Mutations in a nanobody modelled against an acylphosphatase

Target, an acylphosphatase from Flavobacteriales: MKSQKIKVRGTVQGVYFRKYTQAKAEELKLKGWVANRLDGSVDILAMGDSDTLEQFKKWLWTGSPGSMVGSVAAEETNPQELEGFSIIDTF

Starting nanobody, numbered sequentially along the chain: QVQLAESGGGLVQAGGSLRLSCAASGRISSLYTMGWFRQAPGKERDFVAGIYFRDGRTYYADSVKGRFTITRDNYKNTLYLQMDSLKPEDTAVYYCKGKLRGSSRYDTYDVWGQGTLVTVSS

Structure prediction before any mutation:
Amino acid sequence: MKSQKIKVRGTVQGVYFRKYTQAKAEELKLKGWVANRLDGSVDILAMGDSDTLEQFKKWLWTGSPGSMVGSVAAEETNPQELEGFSIIDTF
Amino acid sequence: QVQLAESGGGLVQAGGSLRLSCAASGRISSLYTMGWFRQAPGKERDFVAGIYFRDGRTYYADSVKGRFTITRDNYKNTLYLQMDSLKPEDTAVYYCKGKLRGSSRYDTYDVWGQGTLVTVSS
Repeated sequence: MKSQKIKVRGTVQGVYFRKYTQAKAEELKLKGWVANRLDGSVDILAMGDSDTLEQFKKWLWTGSPGSMVGSVAAEETNPQELEGFSIIDTF
Repeated sequence: QVQLAESGGGLVQAGGSLRLSCAASGRISSLYTMGWFRQAPGKERDFVAGIYFRDGRTYYADSVKGRFTITRDNYKNTLYLQMDSLKPEDTAVYYCKGKLRGSSRYDTYDVWGQGTLVTVSS
């Protein structure tokens, strides 16, 4: 199991991006969360196998219909004990 | 389907200006947002600028802020990129991208134009 912290920048808030992200992560059976950040970016924690995480990151460039993603930056992180994939509050 | 066609590329001296156009046709009511990307030789395609149709919000890559302006003419369904203070580093094929809702709930897809070449000579 791999764990990645992902920052997405662009027009990604107020466009249902988190809802579409949750739906995609659930389809791919990833665990983690997605949250808006005060600087306008979206942060994601995603845990799953390596190939599935690559599919997910590729999808993040697409995002929701109203979004326009300008960057997707990921870093490896230690796995956490989490169930499912949640939308969490802005932090 | 939606088709995108870019135009306005060419050769320009550093410090000069160009305006790119992207005409959208087909089922254009399905478009939610559009943007510009560019690909320099040997490099990956990079984001340049985007515009959200519902409220007109724009977003720019840091490398072009203050020099490039994205606009949209809703009547002509045309996206523009005004490029000022051009640098040799801006040399690339510029692509227009559109974002559409797919047929399933939470389904989204991209459409791309064929690209237009911008060459900025020093």

None of these binders was made or assayed; all structures and binding effects are predictions.

1. With Leu31→Phe/Arg101→Tyr/Thr108→Pro/Asp110→Glu introduced, predicted affinity fell sharply from that of the starting design. No reliable complex emerged. In CDR3, Thr108 had hydrogen-bonded to the target's Gly63 backbone and Asp110 to its Thr62. Proline cannot donate a hydrogen bond, but no single mutation could be blamed.

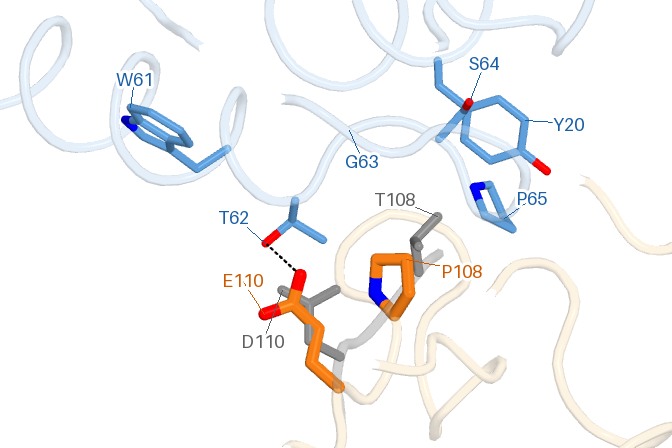
Thr108→Pro/Asp110→Glu near target Thr62, Gly63 and Pro65, with old side chains gray, new ones orange and target residues blue. In every panel, a dashed line is a polar contact in that particular model; the discussion ignores those that don't recur across predictions.

2. According to the model, Tyr32→Leu/Gly50→Ile/Tyr52→Thr/Tyr109→Leu likely diminished binding greatly. The binder's placement became uncertain. Tyr32 had rested against target Pro65, and Tyr52 against Val15 and Gly66. Losing these rings or adding bulk at Gly50 may have contributed.

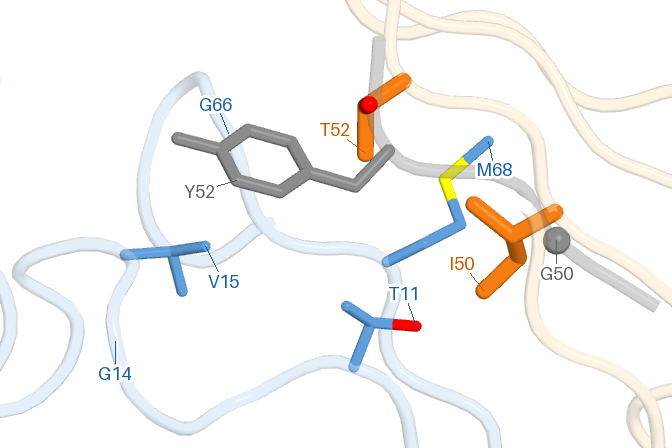
Tyr52→Thr/Gly50→Ile near target Val15, Gly66 and Met68.

3. The Met34→Ile/Thr58→His mutant was expected to bind about as avidly as the running best, still the starting design. Both original residues had only grazed the target, and their replacements added no firm contact. Neither mutation was kept.

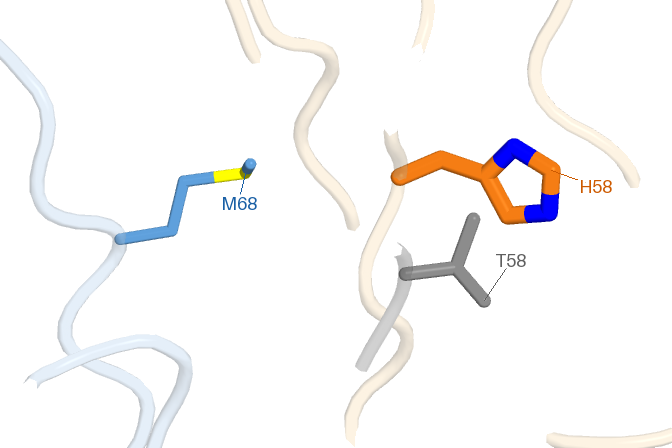
Thr58→His near target Met68.

4. Variant Tyr52→Asn behaved in the model as a greatly improved binder and became the running best. This CDR2 position exchanged packing against target Val15 and Gly66 for a hydrogen bond to the Gly66 backbone, while the binder's Lys99 gained contact with Pro65. A compact polar side chain apparently suited the exposed loop backbone better than a large ring.

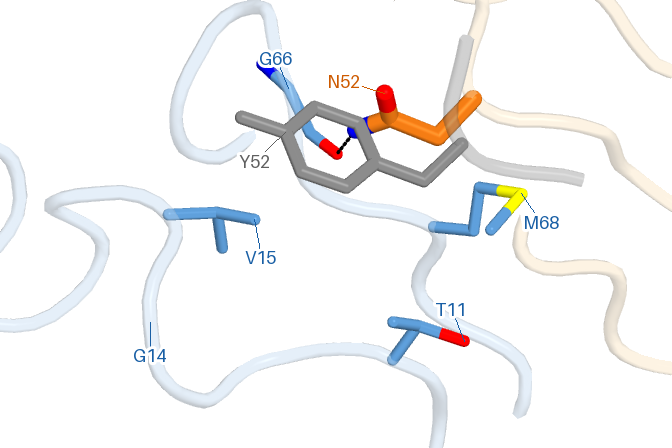
Tyr52→Asn near target Val15 and Gly66.

5. Following Lys99→Val/Tyr106→Leu, the binder was predicted to bind much more weakly. It had no dependable docking position. Lys99 had hydrogen-bonded to the backbone of target Thr62, Ser64 and Ser67, which valine's side chain cannot do. Tyr106 had covered the helix at Lys19, Tyr20 and Ala23, so either loss could have mattered.

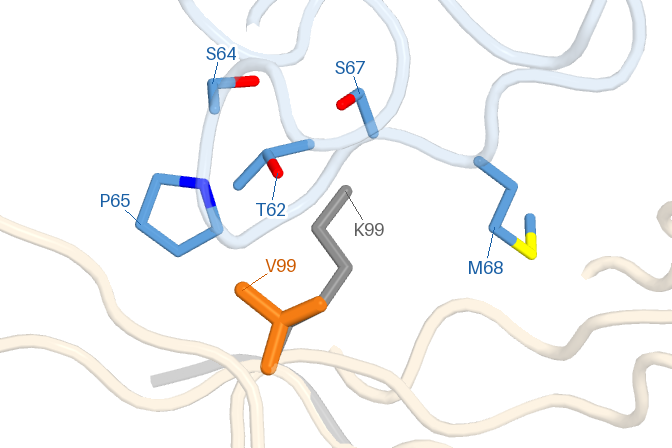
Lys99→Val, overlaid on the earlier pose, near target Thr62, Ser64 and Ser67.

6. With Asn52→Val in place, computed binding fell. Valine touched target Thr11 but gave up the hydrogen bond to Gly66. Since the two side chains are similar in size, smallness alone probably did not explain asparagine's advantage.

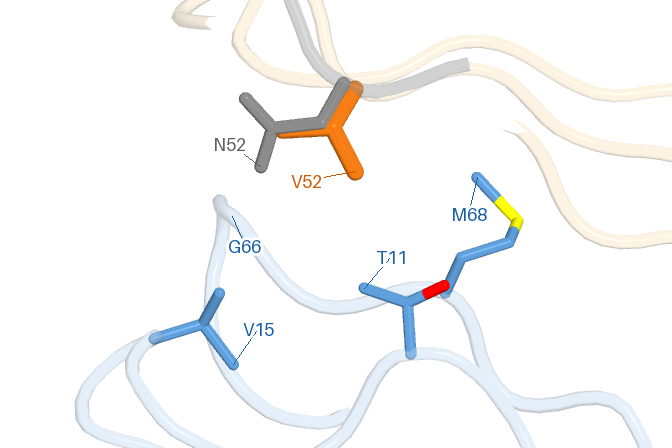
Asn52→Val near target Thr11 and Gly66.

7. With Lys99→Trp introduced, predicted affinity fell. Tryptophan lay against target Gly66, Ser67 and Met68, but of lysine's hydrogen bonds only that to the Ser67 backbone remained. The binder shifted, and its Tyr32 and Thr33 lost hold of Pro65. An indole, with one donor, seemed a poor substitute for an ammonium group able to serve several carbonyls.

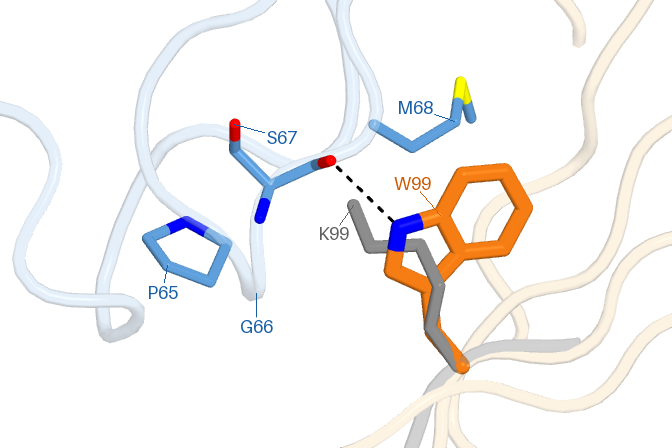
Lys99→Trp near target Gly66, Ser67 and Met68, with the old binder overlaid on the new pose.

8. By the model's account, Asp107→Glu/Asp110→Gln likely enhanced binding, and this mutant became the running best. Glu107 skimmed target Tyr20 and Pro65 as aspartate had, and Gln110 retained the hydrogen bond and packing with Thr62. The contacts did not explain the gain.

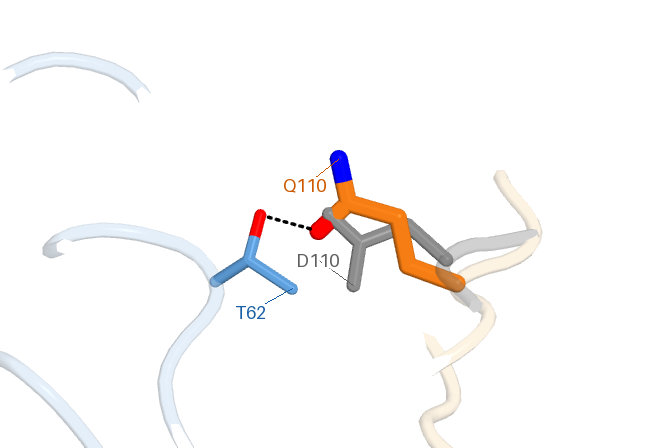
Asp110→Gln near target Thr62.

9. The Gly35→Leu mutant was expected to bind more avidly than the running best, and replaced it. Where CDR1 had offered no side chain, leucine now met target Met68, plausibly filling a space beside this flexible, nonpolar residue. Framework Phe37 also gained contact with target Trp61, although the binder's Arg57 lost a hydrogen bond to the Gln13 backbone.

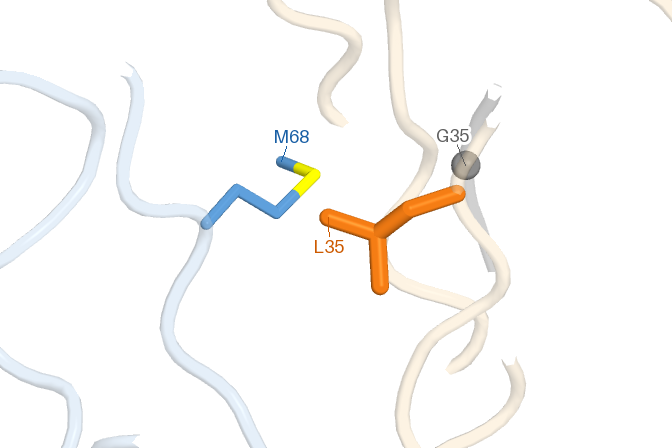
Gly35→Leu near target Met68.

10. Variant Gln110→Asp behaved in the model as a binder equivalent to the running best, and was not kept. Both residues hydrogen-bonded to and pressed against target Thr62, so charge seemed unimportant here. This reversion hinted that Glu107 had supplied the gain in mutant 8, although the background now differed.

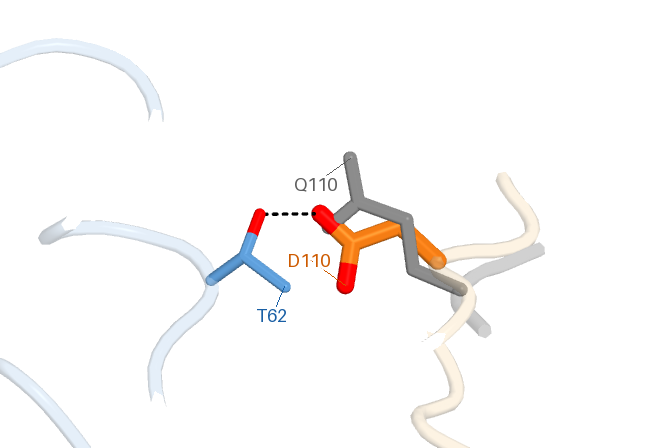
Gln110→Asp near target Thr62.

11. Following Phe53→Leu/Arg101→Ile/Thr108→Val/Gln110→Asp, the binder was predicted to bind more strongly, and all four mutations were carried forward. Ile101 settled against target Pro65, which arginine had by then only brushed. Val108 gave up threonine's hydrogen bond to Gly63 but added Tyr20 to its contacts with Thr62, Ser64 and Pro65. Position 53 had no steady contact, and Asp110 alone had been neutral. Nonpolar packing in CDR3 was thus a plausible, though not isolated, cause. The binder's Asn52 lost its bond to Gly66, which was evidently dispensable here.

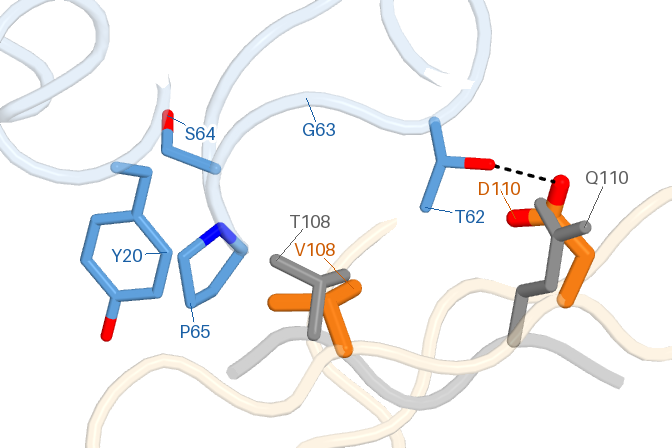
Thr108→Val/Gln110→Asp near target Tyr20, Thr62 and Pro65.

12. With Tyr106→Met in place, computed binding stayed level, and the mutation was set aside. Methionine preserved the packing against target Tyr20 and Ala23 and also reached Lys19, while the binder's Arg105 came near that like-charged lysine. This helix face apparently did not require an aromatic partner.

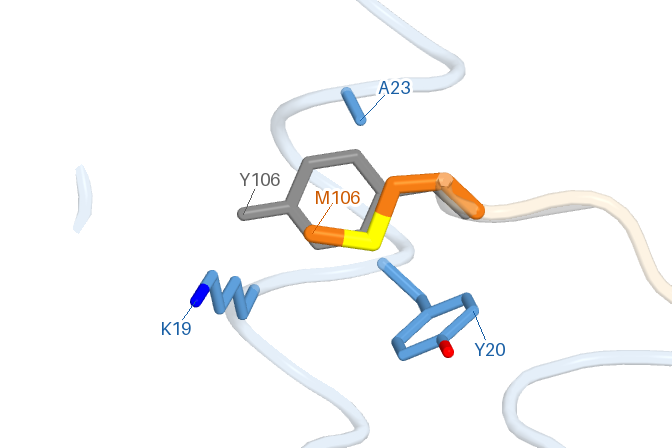
Tyr106→Met near target Lys19, Tyr20 and Ala23.

13. With Arg57→Thr/Tyr59→Glu/Lys99→Val/Glu107→Tyr introduced, predicted affinity fell. Position 57 moved from target Thr11 to Met68, Glu59 added a hydrogen bond to Thr11, and position 107 remained peripheral. Val99 lost all of lysine's hydrogen bonds and scarcely reached the loop. Given mutant 7, this was the likeliest cause.

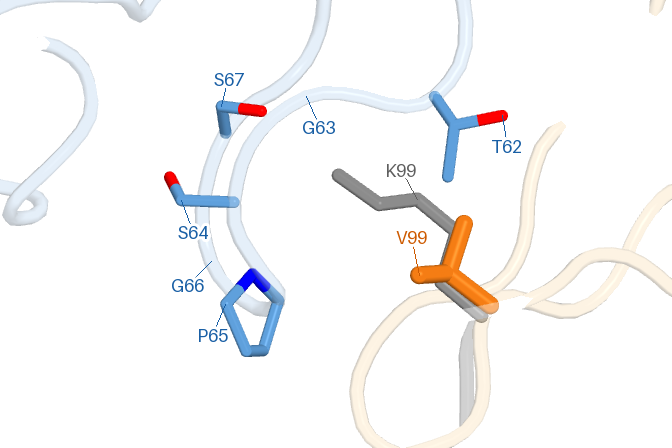
Lys99→Val near the target segment from Thr62 to Ser67.

14. The model indicated that Ile51→Leu/Arg57→Lys likely had no effect on binding. Position 51 only grazed target Met68 in either form, and Lys57 gave up arginine's packing against Thr11, which therefore seemed to contribute little. The running best was retained.

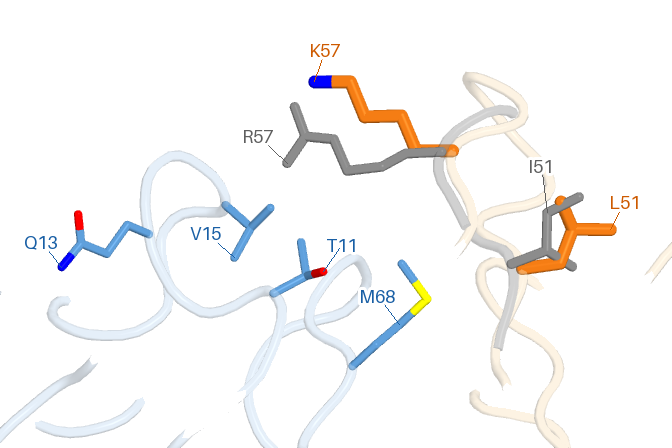
Ile51→Leu/Arg57→Lys near target Thr11 and Met68.

15. The Thr33→Leu mutant was expected to bind far less avidly than the running best. In CDR1, threonine had hydrogen-bonded to the backbone of target Pro65 while touching Met68. Leucine kept the Met68 contact and added Gly66, but lost the bond. Its greater bulk and lack of a hydroxyl probably both counted against it.

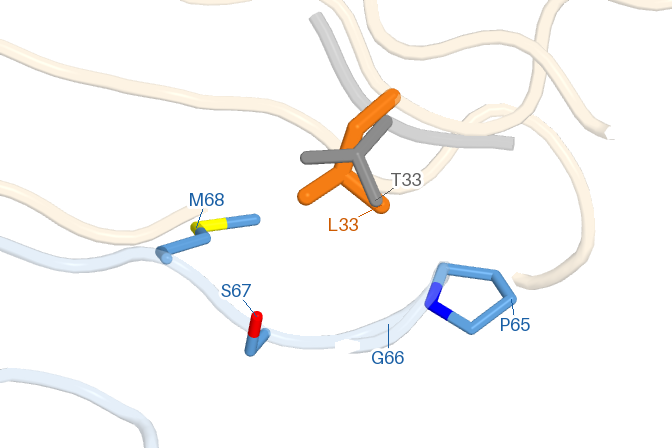
Thr33→Leu near target Pro65, Gly66 and Met68.

16. Variant Gly50→Lys/Asn52→Ser/Lys97→Asn/Val108→Ser behaved in the model as a severely compromised binder. No credible arrangement was found. Lys97 had hydrogen-bonded to the backbone of target Trp61, which asparagine may be too short to reach. Ser108 offered less nonpolar surface, and Lys50 put a charge near target Met68. These effects could not be separated.

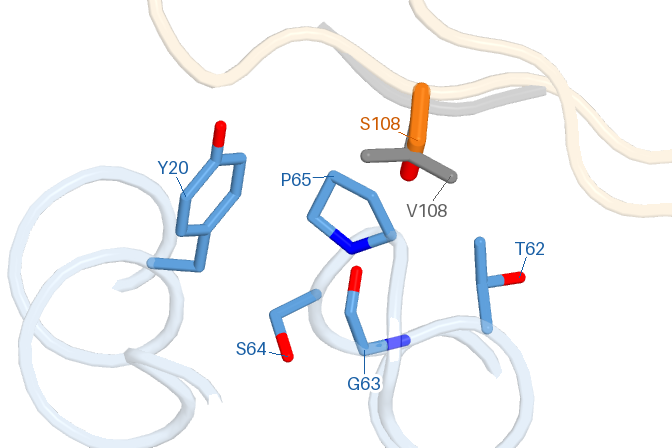
Val108→Ser, overlaid on the earlier pose, near target Tyr20, Thr62 and Pro65.

17. Following Tyr59→Ser, the binder was predicted to bind about as strongly as before. Serine kept contact with target Met68 and traded packing against Gly10 for a hydrogen bond to Thr11, perhaps an even exchange. The mutation was not adopted.

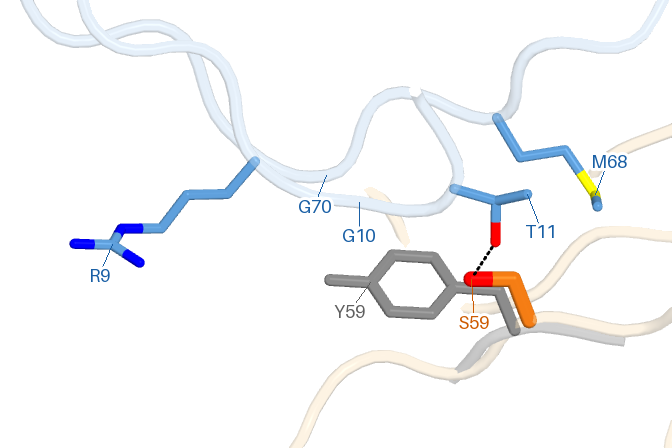
Tyr59→Ser near target Gly10, Thr11 and Met68.

18. With Thr33→Asp/Arg57→Lys in place, computed binding fell steeply. Asp33 hydrogen-bonded to the backbone of target Gly66 instead of Pro65, and the binder's Lys99 and Val108 lost packing against Pro65 and Ser64, respectively. Lys57 made no steady contact but had been tolerated in mutant 14, which implicated aspartate. Like leucine, it lacked a hydroxyl to offer the Pro65 carbonyl.

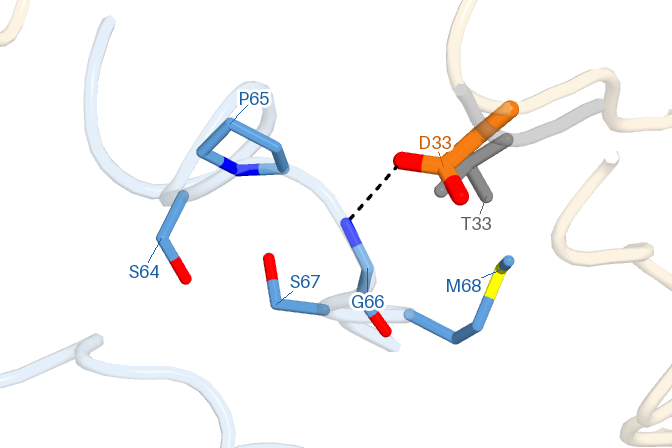
Thr33→Asp near target Pro65, Gly66 and Met68.

19. With Tyr32→Trp/Gly50→Phe/Lys99→Asn/Tyr106→Ile introduced, predicted affinity dropped sharply. The complex could not be modelled with confidence. The mutations enlarged the residue lying against target Pro65 and Gly66, added bulk near Met68, removed the lysine that held the loop and altered the contact with Tyr20 and Ala23. Any of these could have contributed.

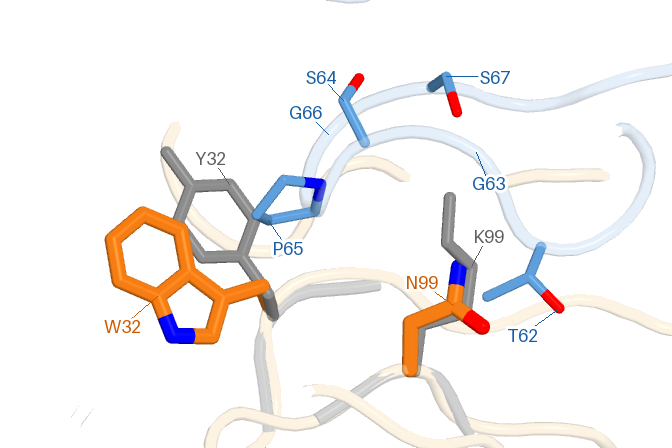
Tyr32→Trp/Lys99→Asn, overlaid on the earlier pose, near the target segment from Thr62 to Ser67.

The best design overall was mutant 11, which carried Gly35→Leu/Tyr52→Asn/Phe53→Leu/Arg101→Ile/Asp107→Glu/Thr108→Val relative to the start. It had a confidently modelled interface and was predicted to bind far better than the starting nanobody.

Final sequence: QVQLAESGGGLVQAGGSLRLSCAASGRISSLYTMLWFRQAPGKERDFVAGINLRDGRTYYADSVKGRFTITRDNYKNTLYLQMDSLKPEDTAVYYCKGKLIGSSRYEVYDVWGQGTLVTVSS

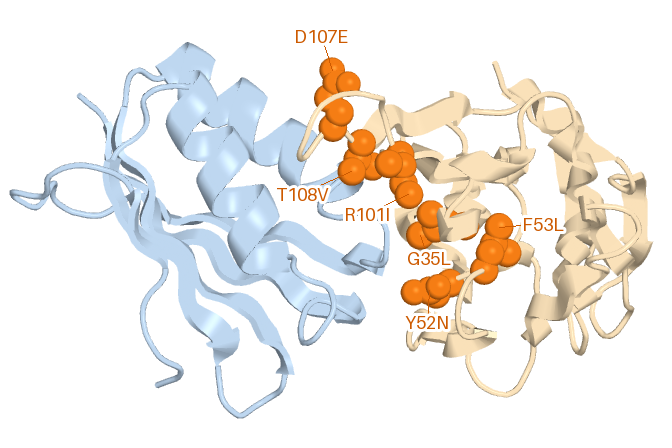
The final complex, with the target pale blue, the binder pale orange and side chains that differ from the start shown as orange spheres.

The predictions favored a binder that gripped the target from Trp61 to Met68 with well-placed hydrogen-bond donors surrounded by nonpolar packing. On the binder, Lys99 served the backbone of Thr62, Ser64 and Ser67, and Thr33 that of Pro65. Lys97 bonded to Trp61, though it was never varied alone. Compact, polar asparagine was preferred at binder position 52, as was leucine at 35, against target Met68. Ile101 and Val108, together with Tyr32, enclosed target Pro65.

There was more latitude elsewhere on the binder: aspartate or glutamine at 110 against target Thr62, tyrosine or methionine at 106 against Tyr20 and Ala23, and tyrosine or serine at 59. The predictions argued against replacing Lys99 or Thr33, and against tyrosine or valine at 52. Every mutant that enlarged Gly50 also fared badly, though always in company with other mutations.